Changes to a nanobody against a TfoX/Sxy family protein

The target was a TfoX/Sxy family protein from Chloroflexota.

Target sequence: MAWEKPSQELIDALEAVTPPPPVERRKMFGMPACFVNGYMFAGVFGHTIMLRLPEAEREKLLRNGGEPFAPMGRTMREYVCPPPSLVADRAKLRPWIKKAQAYAESLPPKQPKPRKGVAASRKPPRP

Starting nanobody, numbered sequentially rather than by an antibody scheme: EVQLVESGGGLVQAGGSLRLSCVASGIDISNLVMAWYRQPPGNERDWVATITPKYARYADSVKGRFTVSRDNAKNTLYLQMNSLEPEDTATYYCWDIANDIWGQGTLVTVSS

Predicted complex (target, then binder):
Amino acid sequence: MAWEKPSQELIDALEAVTPPPPVERRKMFGMPACFVNGYMFAGVFGHTIMLRLPEAEREKLLRNGGEPFAPMGRTMREYVCPPPSLVADRAKLRPWIKKAQAYAESLPPKQPKPRKGVAASRKPPRP
Amino acid sequence: EVQLVESGGGLVQAGGSLRLSCVASGIDISNLVMAWYRQPPGNERDWVATITPKYARYADSVKGRFTVSRDNAKNTLYLQMNSLEPEDTATYYCWDIANDIWGQGTLVTVSS
């Protein structure tokens, strides 16, 4: 099992292909990840990048040297890791990041969380 | 080849309305995730709205004033802009997110 920190080059590669807002960058267990519509769709894990994609696009990557995303040995069905040659080439990676963003945008919006402590106001007071 | 062509921009007074169109050719947009972005003069592109077959999402700055819609028979995406403010002055672009295709933009100028 790999607990290795990702290389700075891999972190920089994800940053270089991270789309602008409304995409948000977050850390997931200390690793950079991209979110939109409340869903993670791309992130660094170990020595590679994982993407959340529709089945047809995942199968395309798997046929071309990609691998299932299986952290700690358990496959996460909607995710895939592109082949290393794709991860190493930002121009080739960027279209796949956009496909992953579009997929996450197409998923049902996450349910709004209950409002905290505001009974009569449209929005909470700001400090 | 896939093309997106925006139109409907122009000069409008604050408080006014415009409807922008984005006509797609070479691809059927009916099941696509599409977006509107805008680029204010001298600034980066800002997200305006995203539309899917089932729902739409908006930037906070335009909620309640702008509405994105789609006419599948015309293969056209629309942005209805009401209660326009000078801060809405920008070049507006439509975007096919998955295929990373942008239109050329249409300029909206809102005068005070």

All structures and outcomes here came from computational prediction, and none was measured in an assay.

Round 1 made the change Asp100Glu in the binder's CDR3, and the variant scored far below the starting design. Asp100 had rested against target Lys98 and formed a salt bridge with it. With glutamate, the nanobody could no longer be placed reliably on the target. The charge was unchanged, so the extra methylene may have carried the carboxylate out of position. The starting design remained the parent.

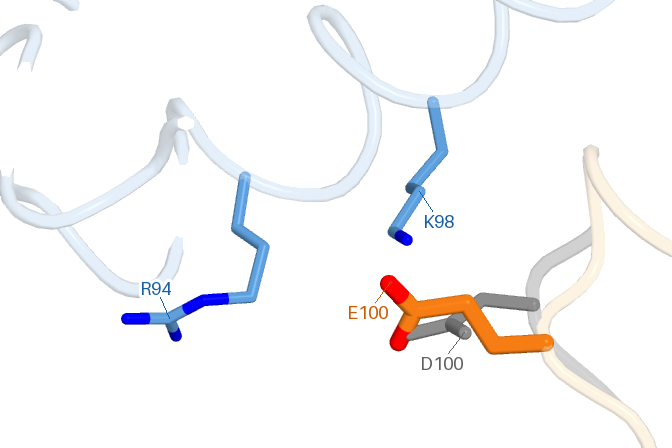
Asp100Glu near target Arg94 and Lys98, with the old side chain in gray, the new one in orange and target residues in blue. In every panel, a dashed line is a polar contact in that particular model; the text follows the consensus of the predictions, so the two can differ.

Round 2 combined Asn31Thr and Val33Ala in CDR1, and the pair outperformed the parent in silico. Position 31 had no consistent target contact before or after. Val33 had touched target Ala102, Glu105 and Ser106 along a helix, whereas alanine kept only Ala102, and binder Thr52 gained a contact with target Glu105. A smaller side chain may have let the helix settle more comfortably, although neither change could be credited alone. Both were carried forward.

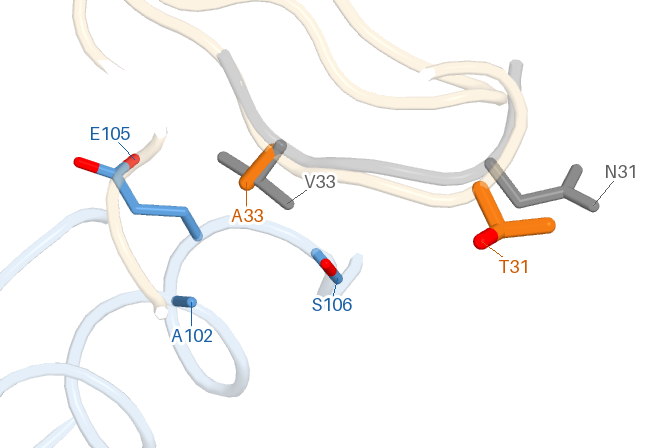
Val33Ala and Asn31Thr, with target Ala102, Glu105 and Ser106.

In round 3, Thr52Ser in CDR2 scored far above the new parent. Threonine had lain against target Glu105 and Ser106, while serine touched only Ser106. The change kept the hydroxyl and removed a methyl group, which suggested that the methyl had crowded this end of the helix and that its loss mattered more than the missing contact. Ser52 joined Thr31 and Ala33 in the parent.

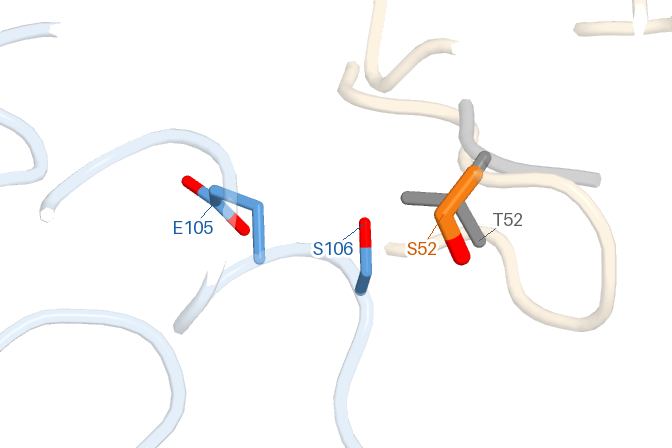
Thr52Ser beside target Glu105 and Ser106.

Round 4 tried Tyr55Met in CDR2, which underperformed the parent in silico by a wide margin. The tyrosine had packed against target Leu107, Pro108 and Pro109, in the loop following the helix, and the methionine variant had no dependable predicted arrangement. Aromatic rings stack well on prolines, and a flexible thioether probably could not replace that flat surface. Tyr55 stayed.

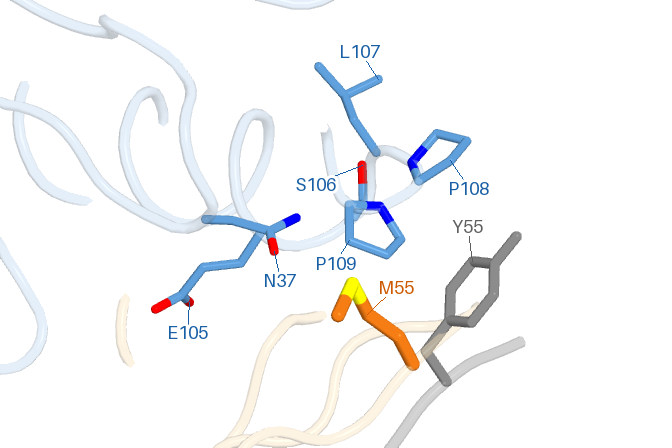
Tyr55Met, with target Asn37 and the stretch from Glu105 to Pro109.

With Asp100Leu in round 5, the design scored far below the parent. Leucine branches much as aspartate does, but it has no charge with which to keep the salt bridge to target Lys98, and the predicted complex became uncertain. Taken with the glutamate result, this suggested that the CDR3 site needed both a negative charge and a short reach. Asp100 was retained.

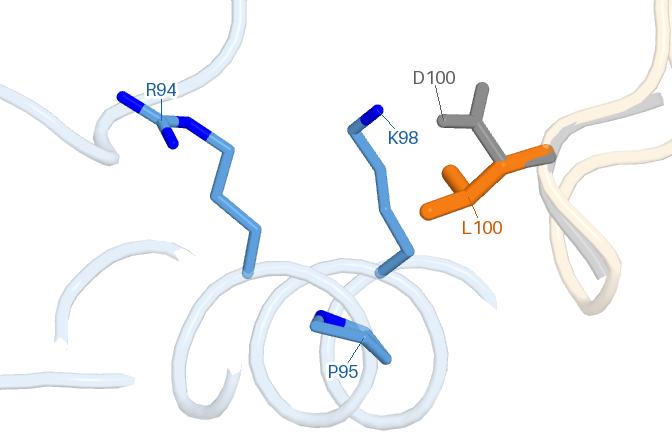
Asp100Leu laid onto the parent's pose, near target Arg94, Pro95 and Lys98.

Round 6 paired Arg57Ala in CDR2 with Ala98Phe in CDR3, and it greatly underperformed the parent in silico. Binder Arg57 had contacted target Asn37 and formed a salt bridge with Glu105, while binder Ala98 had only grazed target Pro95, Lys98, Lys99 and Ala102. No trustworthy pose emerged for the variant. The lost charge, a bulky ring beside the helix, or both could have been responsible, and neither change was kept.

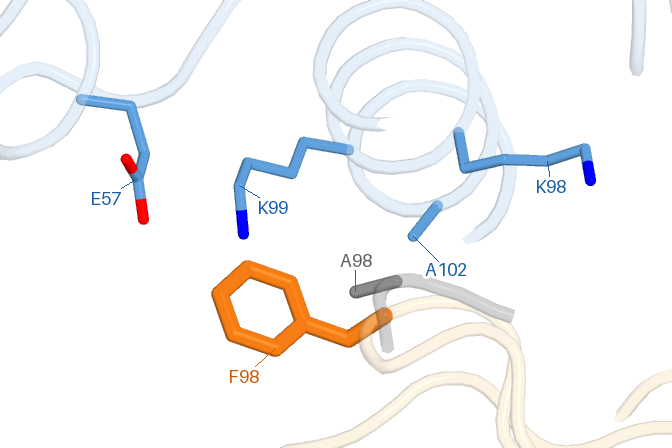
Ala98Phe laid onto the parent's pose, with target Glu57, Lys98, Lys99 and Ala102.

Round 7 introduced Arg57Tyr, which scored far below the parent. Tyrosine offered a large side chain and a hydroxyl capable of hydrogen bonding, but no positive charge to pair with target Glu105 as arginine had. The nanobody's placement became unreliable, so size and polarity apparently did not make up for the salt bridge. The change was dropped.

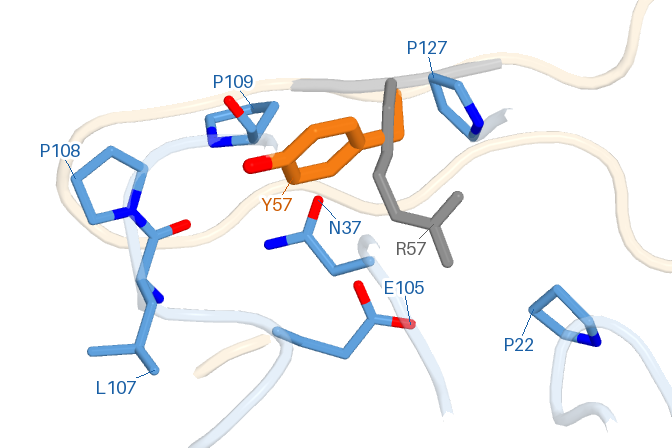
Arg57Tyr superposed on the parent's pose, with target residues including Pro22, Asn37 and Glu105.

In round 8, the CDR3 changes Trp95Tyr and Ile97Asn together scored far below the parent. There, Trp95 had leaned on target Lys98 and Gln101, and Ile97 on target Gln101 and Ala102, covering neighboring turns of the helix. The variant gave no convincing complex. Shrinking the aromatic ring and replacing a hydrocarbon with an amide plausibly weakened this nonpolar patch, though their effects could not be separated. Both were discarded.

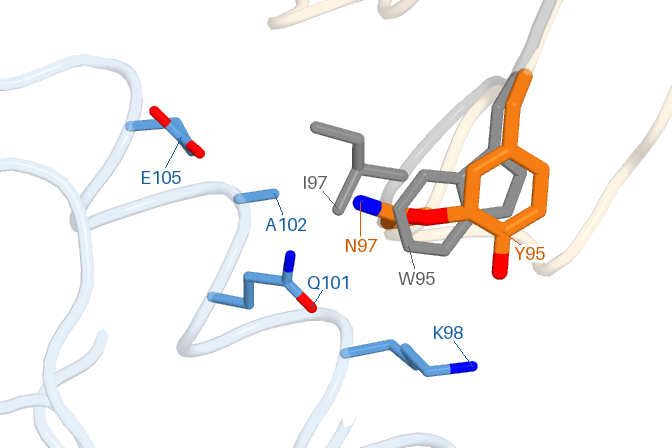
Trp95Tyr and Ile97Asn laid onto the parent's pose, beside target Lys98, Gln101, Ala102 and Glu105.

Round 9 made the single change Ile97Val, and it underperformed the parent heavily in silico. Valine preserved the branched, hydrophobic character of isoleucine and lacked just one carbon, yet the binding mode was no longer well defined. Isoleucine's full length seemed necessary to fill the space against target Gln101 and Ala102, and it stayed in the parent.

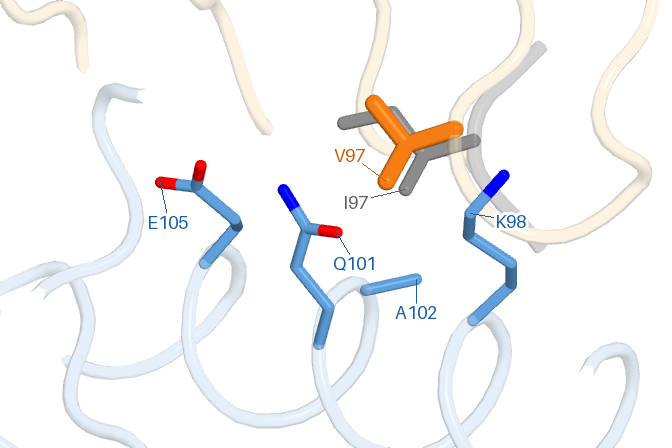
Ile97Val facing target Lys98, Gln101, Ala102 and Glu105.

Thr31Gly, the CDR1 change in round 10, scored about level with the parent. Neither residue made a persistent contact with the target, which fitted the lack of effect from removing the side chain. It also hinted that Val33Ala had mattered more in round 2, without establishing it. The parent kept Thr31.

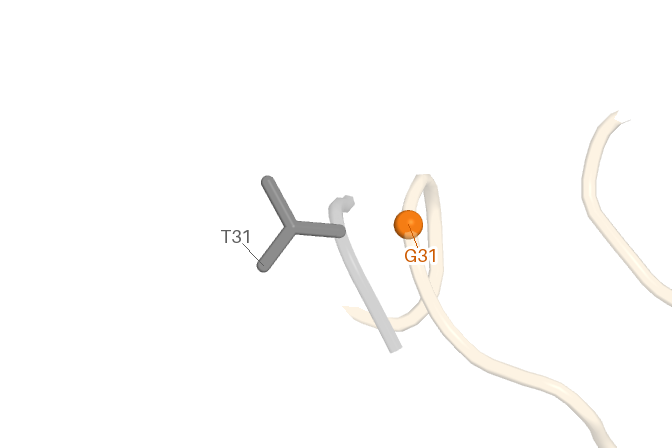
Thr31Gly, with no target residue close enough to be drawn.

Round 11 tested Tyr55Ser, and the result scored far below the parent. Serine retained a hydroxyl but gave up the ring that had covered target Leu107, Pro108 and Pro109, and the variant could not be positioned with confidence. Since neither a small polar residue nor methionine had substituted, the broad ring looked like the important feature. Tyrosine was kept.

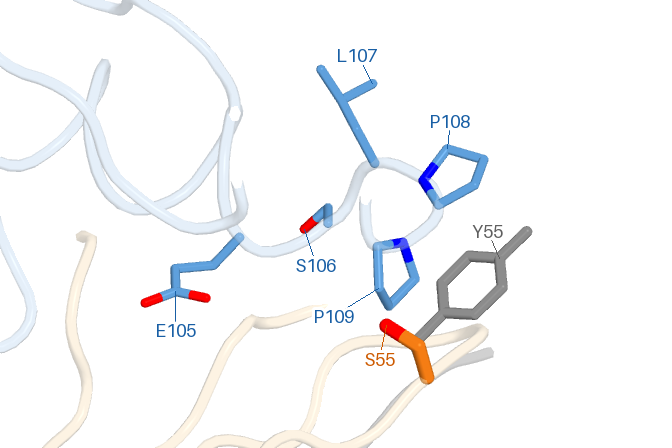
Tyr55Ser laid onto the parent's pose, alongside target Glu105 through Pro109.

Round 12 brought Lys54Arg and Ala56Thr into CDR2, and the variant underperformed the parent in silico by a large margin. Neither position engaged the target consistently before or after, so the contacts did not explain the result. An indirect effect on the loop that presented binder Tyr55 was possible, but could not be assigned to either change. Both were left behind.

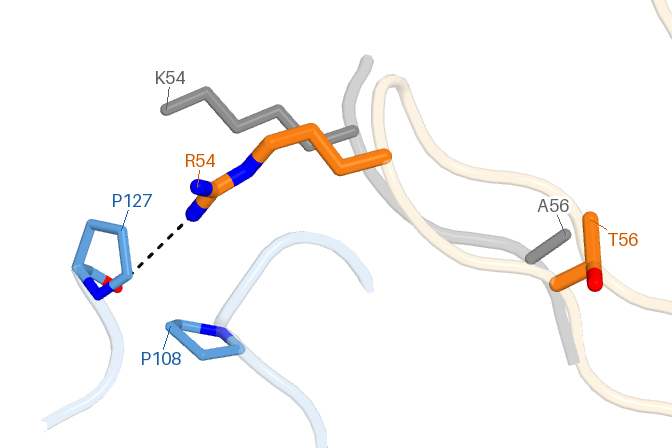
Lys54Arg and Ala56Thr, with target Pro108 and Pro127.

In round 13, Arg57Phe scored far below the parent. An uncharged, wholly nonpolar ring replaced the side chain that had touched target Asn37 and paired with Glu105, and the prediction settled on no reliable complex. This matched the tyrosine result and strengthened the inference that the site called for a long, positively charged residue. Arg57 remained.

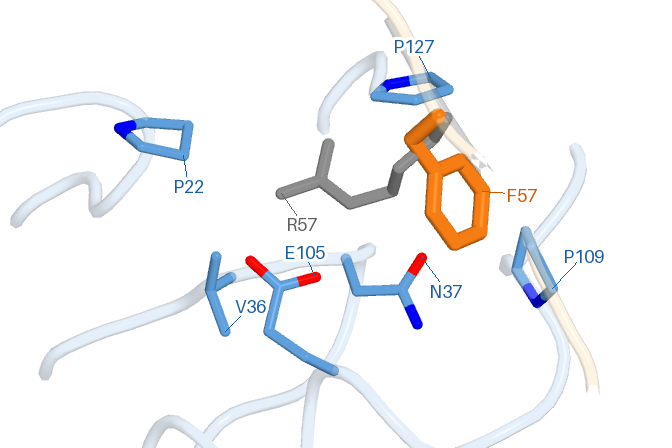
Arg57Phe superposed on the parent's pose, with target residues including Val36, Asn37 and Glu105.

Round 14 made Ile29Leu in CDR1, which scored roughly the same as the parent. Neither isomer had a lasting contact with the target. Moving the branch point of a hydrophobic side chain outside the interface presumably left the binding surface much as it was. The change was not carried forward.

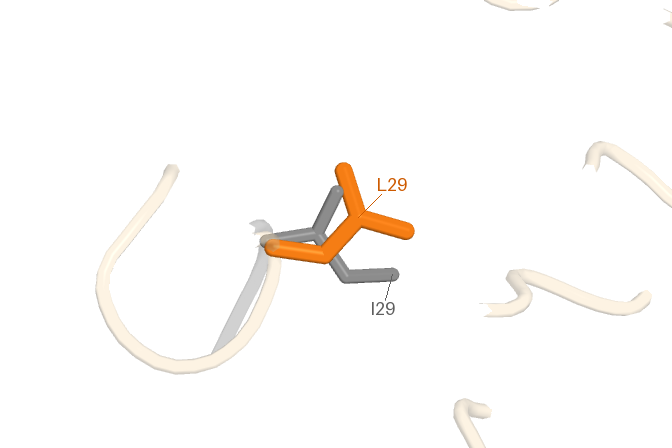
Ile29Leu, with no target residue near enough to appear.

The change in round 15 was Ala33Leu in CDR1, and it sharply underperformed the parent in silico. Alanine had sat against target Ala102, whereas the leucine variant lacked a credible pose. The larger side chain probably held the helix away from the nanobody. That reading fitted the whole series, with valine accommodated in the starting design and alanine present in a better one. Ala33 stayed.

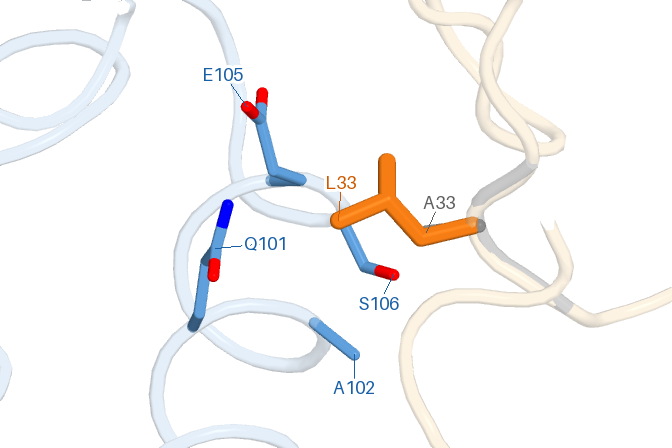
Ala33Leu laid onto the parent's pose, against target Gln101, Ala102, Glu105 and Ser106.

Round 16 combined Tyr55His and Arg57Thr in CDR2, scoring far below the parent. Histidine offered a smaller, more polar ring where tyrosine had met target Leu107, Pro108 and Pro109. Threonine had neither arginine's reach toward target Asn37 nor its charge for Glu105. The variant's orientation on the target was unresolved, and because both positions had already proved sensitive on their own, either change might have sufficed. Neither was adopted.

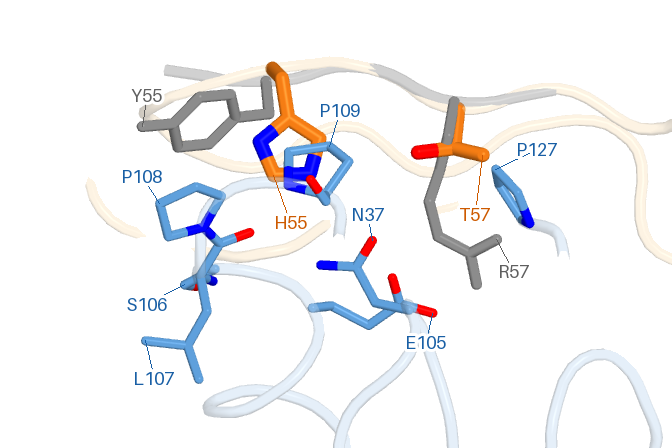
Tyr55His and Arg57Thr laid onto the parent's pose, with target Asn37, Glu105 through Pro109, and Pro127.

Round 17 tried Ala98Trp in CDR3, which scored far below the parent. The alanine had only brushed target Pro95, Lys98, Lys99 and Ala102, but with tryptophan there was no dependable placement. Those light contacts probably marked a gap too narrow for an indole ring. Phenylalanine might have met the same difficulty in round 6, although it had not been tested alone. Alanine was retained.

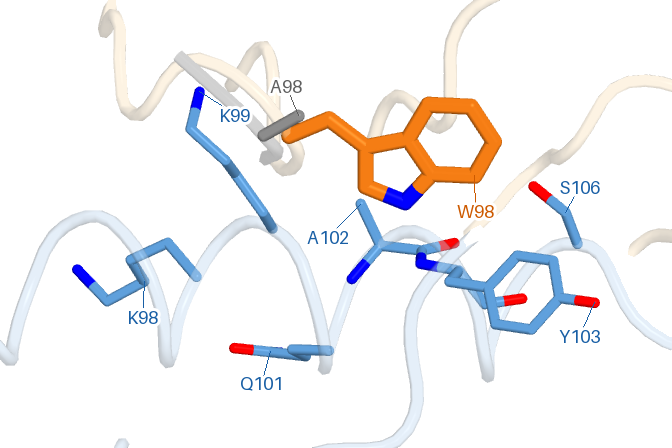
Ala98Trp superposed on the parent's pose, near target Lys98, Lys99, Gln101, Ala102, Tyr103 and Ser106.

In round 18, Pro53Met in CDR2 scored about on a par with the parent. Proline had made a glancing contact with target Ser106, and methionine made no consistent one. Neither that contact nor proline's restraint on the backbone appeared to contribute much, and the parent was left unchanged.

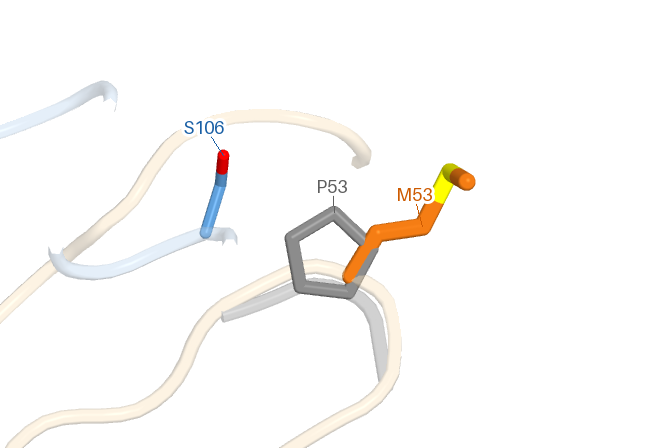
Pro53Met near target Ser106.

The best design overall was the parent established in round 3. It carried Asn31Thr, Val33Ala and Thr52Ser, scored far above the starting nanobody, and had a confidently predicted interface.

Final sequence: EVQLVESGGGLVQAGGSLRLSCVASGIDISTLAMAWYRQPPGNERDWVATISPKYARYADSVKGRFTVSRDNAKNTLYLQMNSLEPEDTATYYCWDIANDIWGQGTLVTVSS

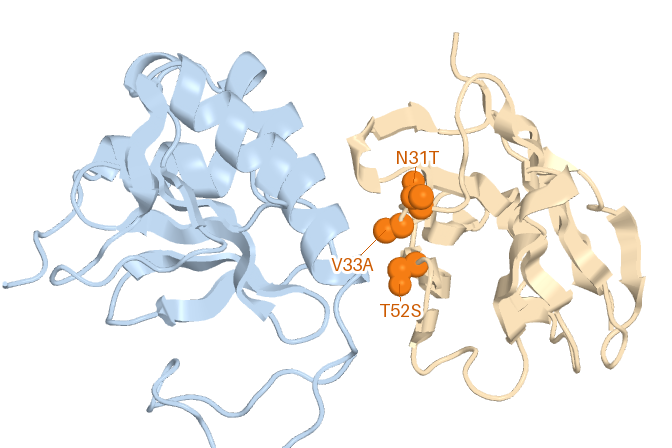
The whole final complex, with the target in pale blue, the binder in pale orange and the side chains that differ from the start as orange spheres.

The predictions favored a binder that fitted closely along the target helix from Lys98 to Ser106, with a complementary charge near each end. Binder Asp100 supplied a short acidic side chain for target Lys98, and binder Arg57 a long basic one for target Glu105. Binder Trp95 and Ile97 provided nonpolar packing across target Lys98, Gln101 and Ala102, although only Ile97 was probed alone. Beyond the helix, the target's Leu107, Pro108 and Pro109 were best served by the aromatic ring of binder Tyr55. In the framework, Tyr37 hydrogen bonded to the backbone of target Pro21 and Trp47 lay against target Pro22, while Thr50 in CDR2 touched target Glu105. These three were never varied, so their preferences remained unknown.

Where the binder approached the helix, the predictions favored small side chains: serine at 52, the clearest single gain, and alanine at 33 and 98. Binder positions 29, 31 and 53 tolerated the single changes tried without benefiting from them. For predicted binding, the things to avoid were bulk at 33 or 98, loss of either salt bridge, replacement of Tyr55, the combination of Lys54Arg and Ala56Thr, and even a one-carbon lengthening of Asp100 or shortening of Ile97.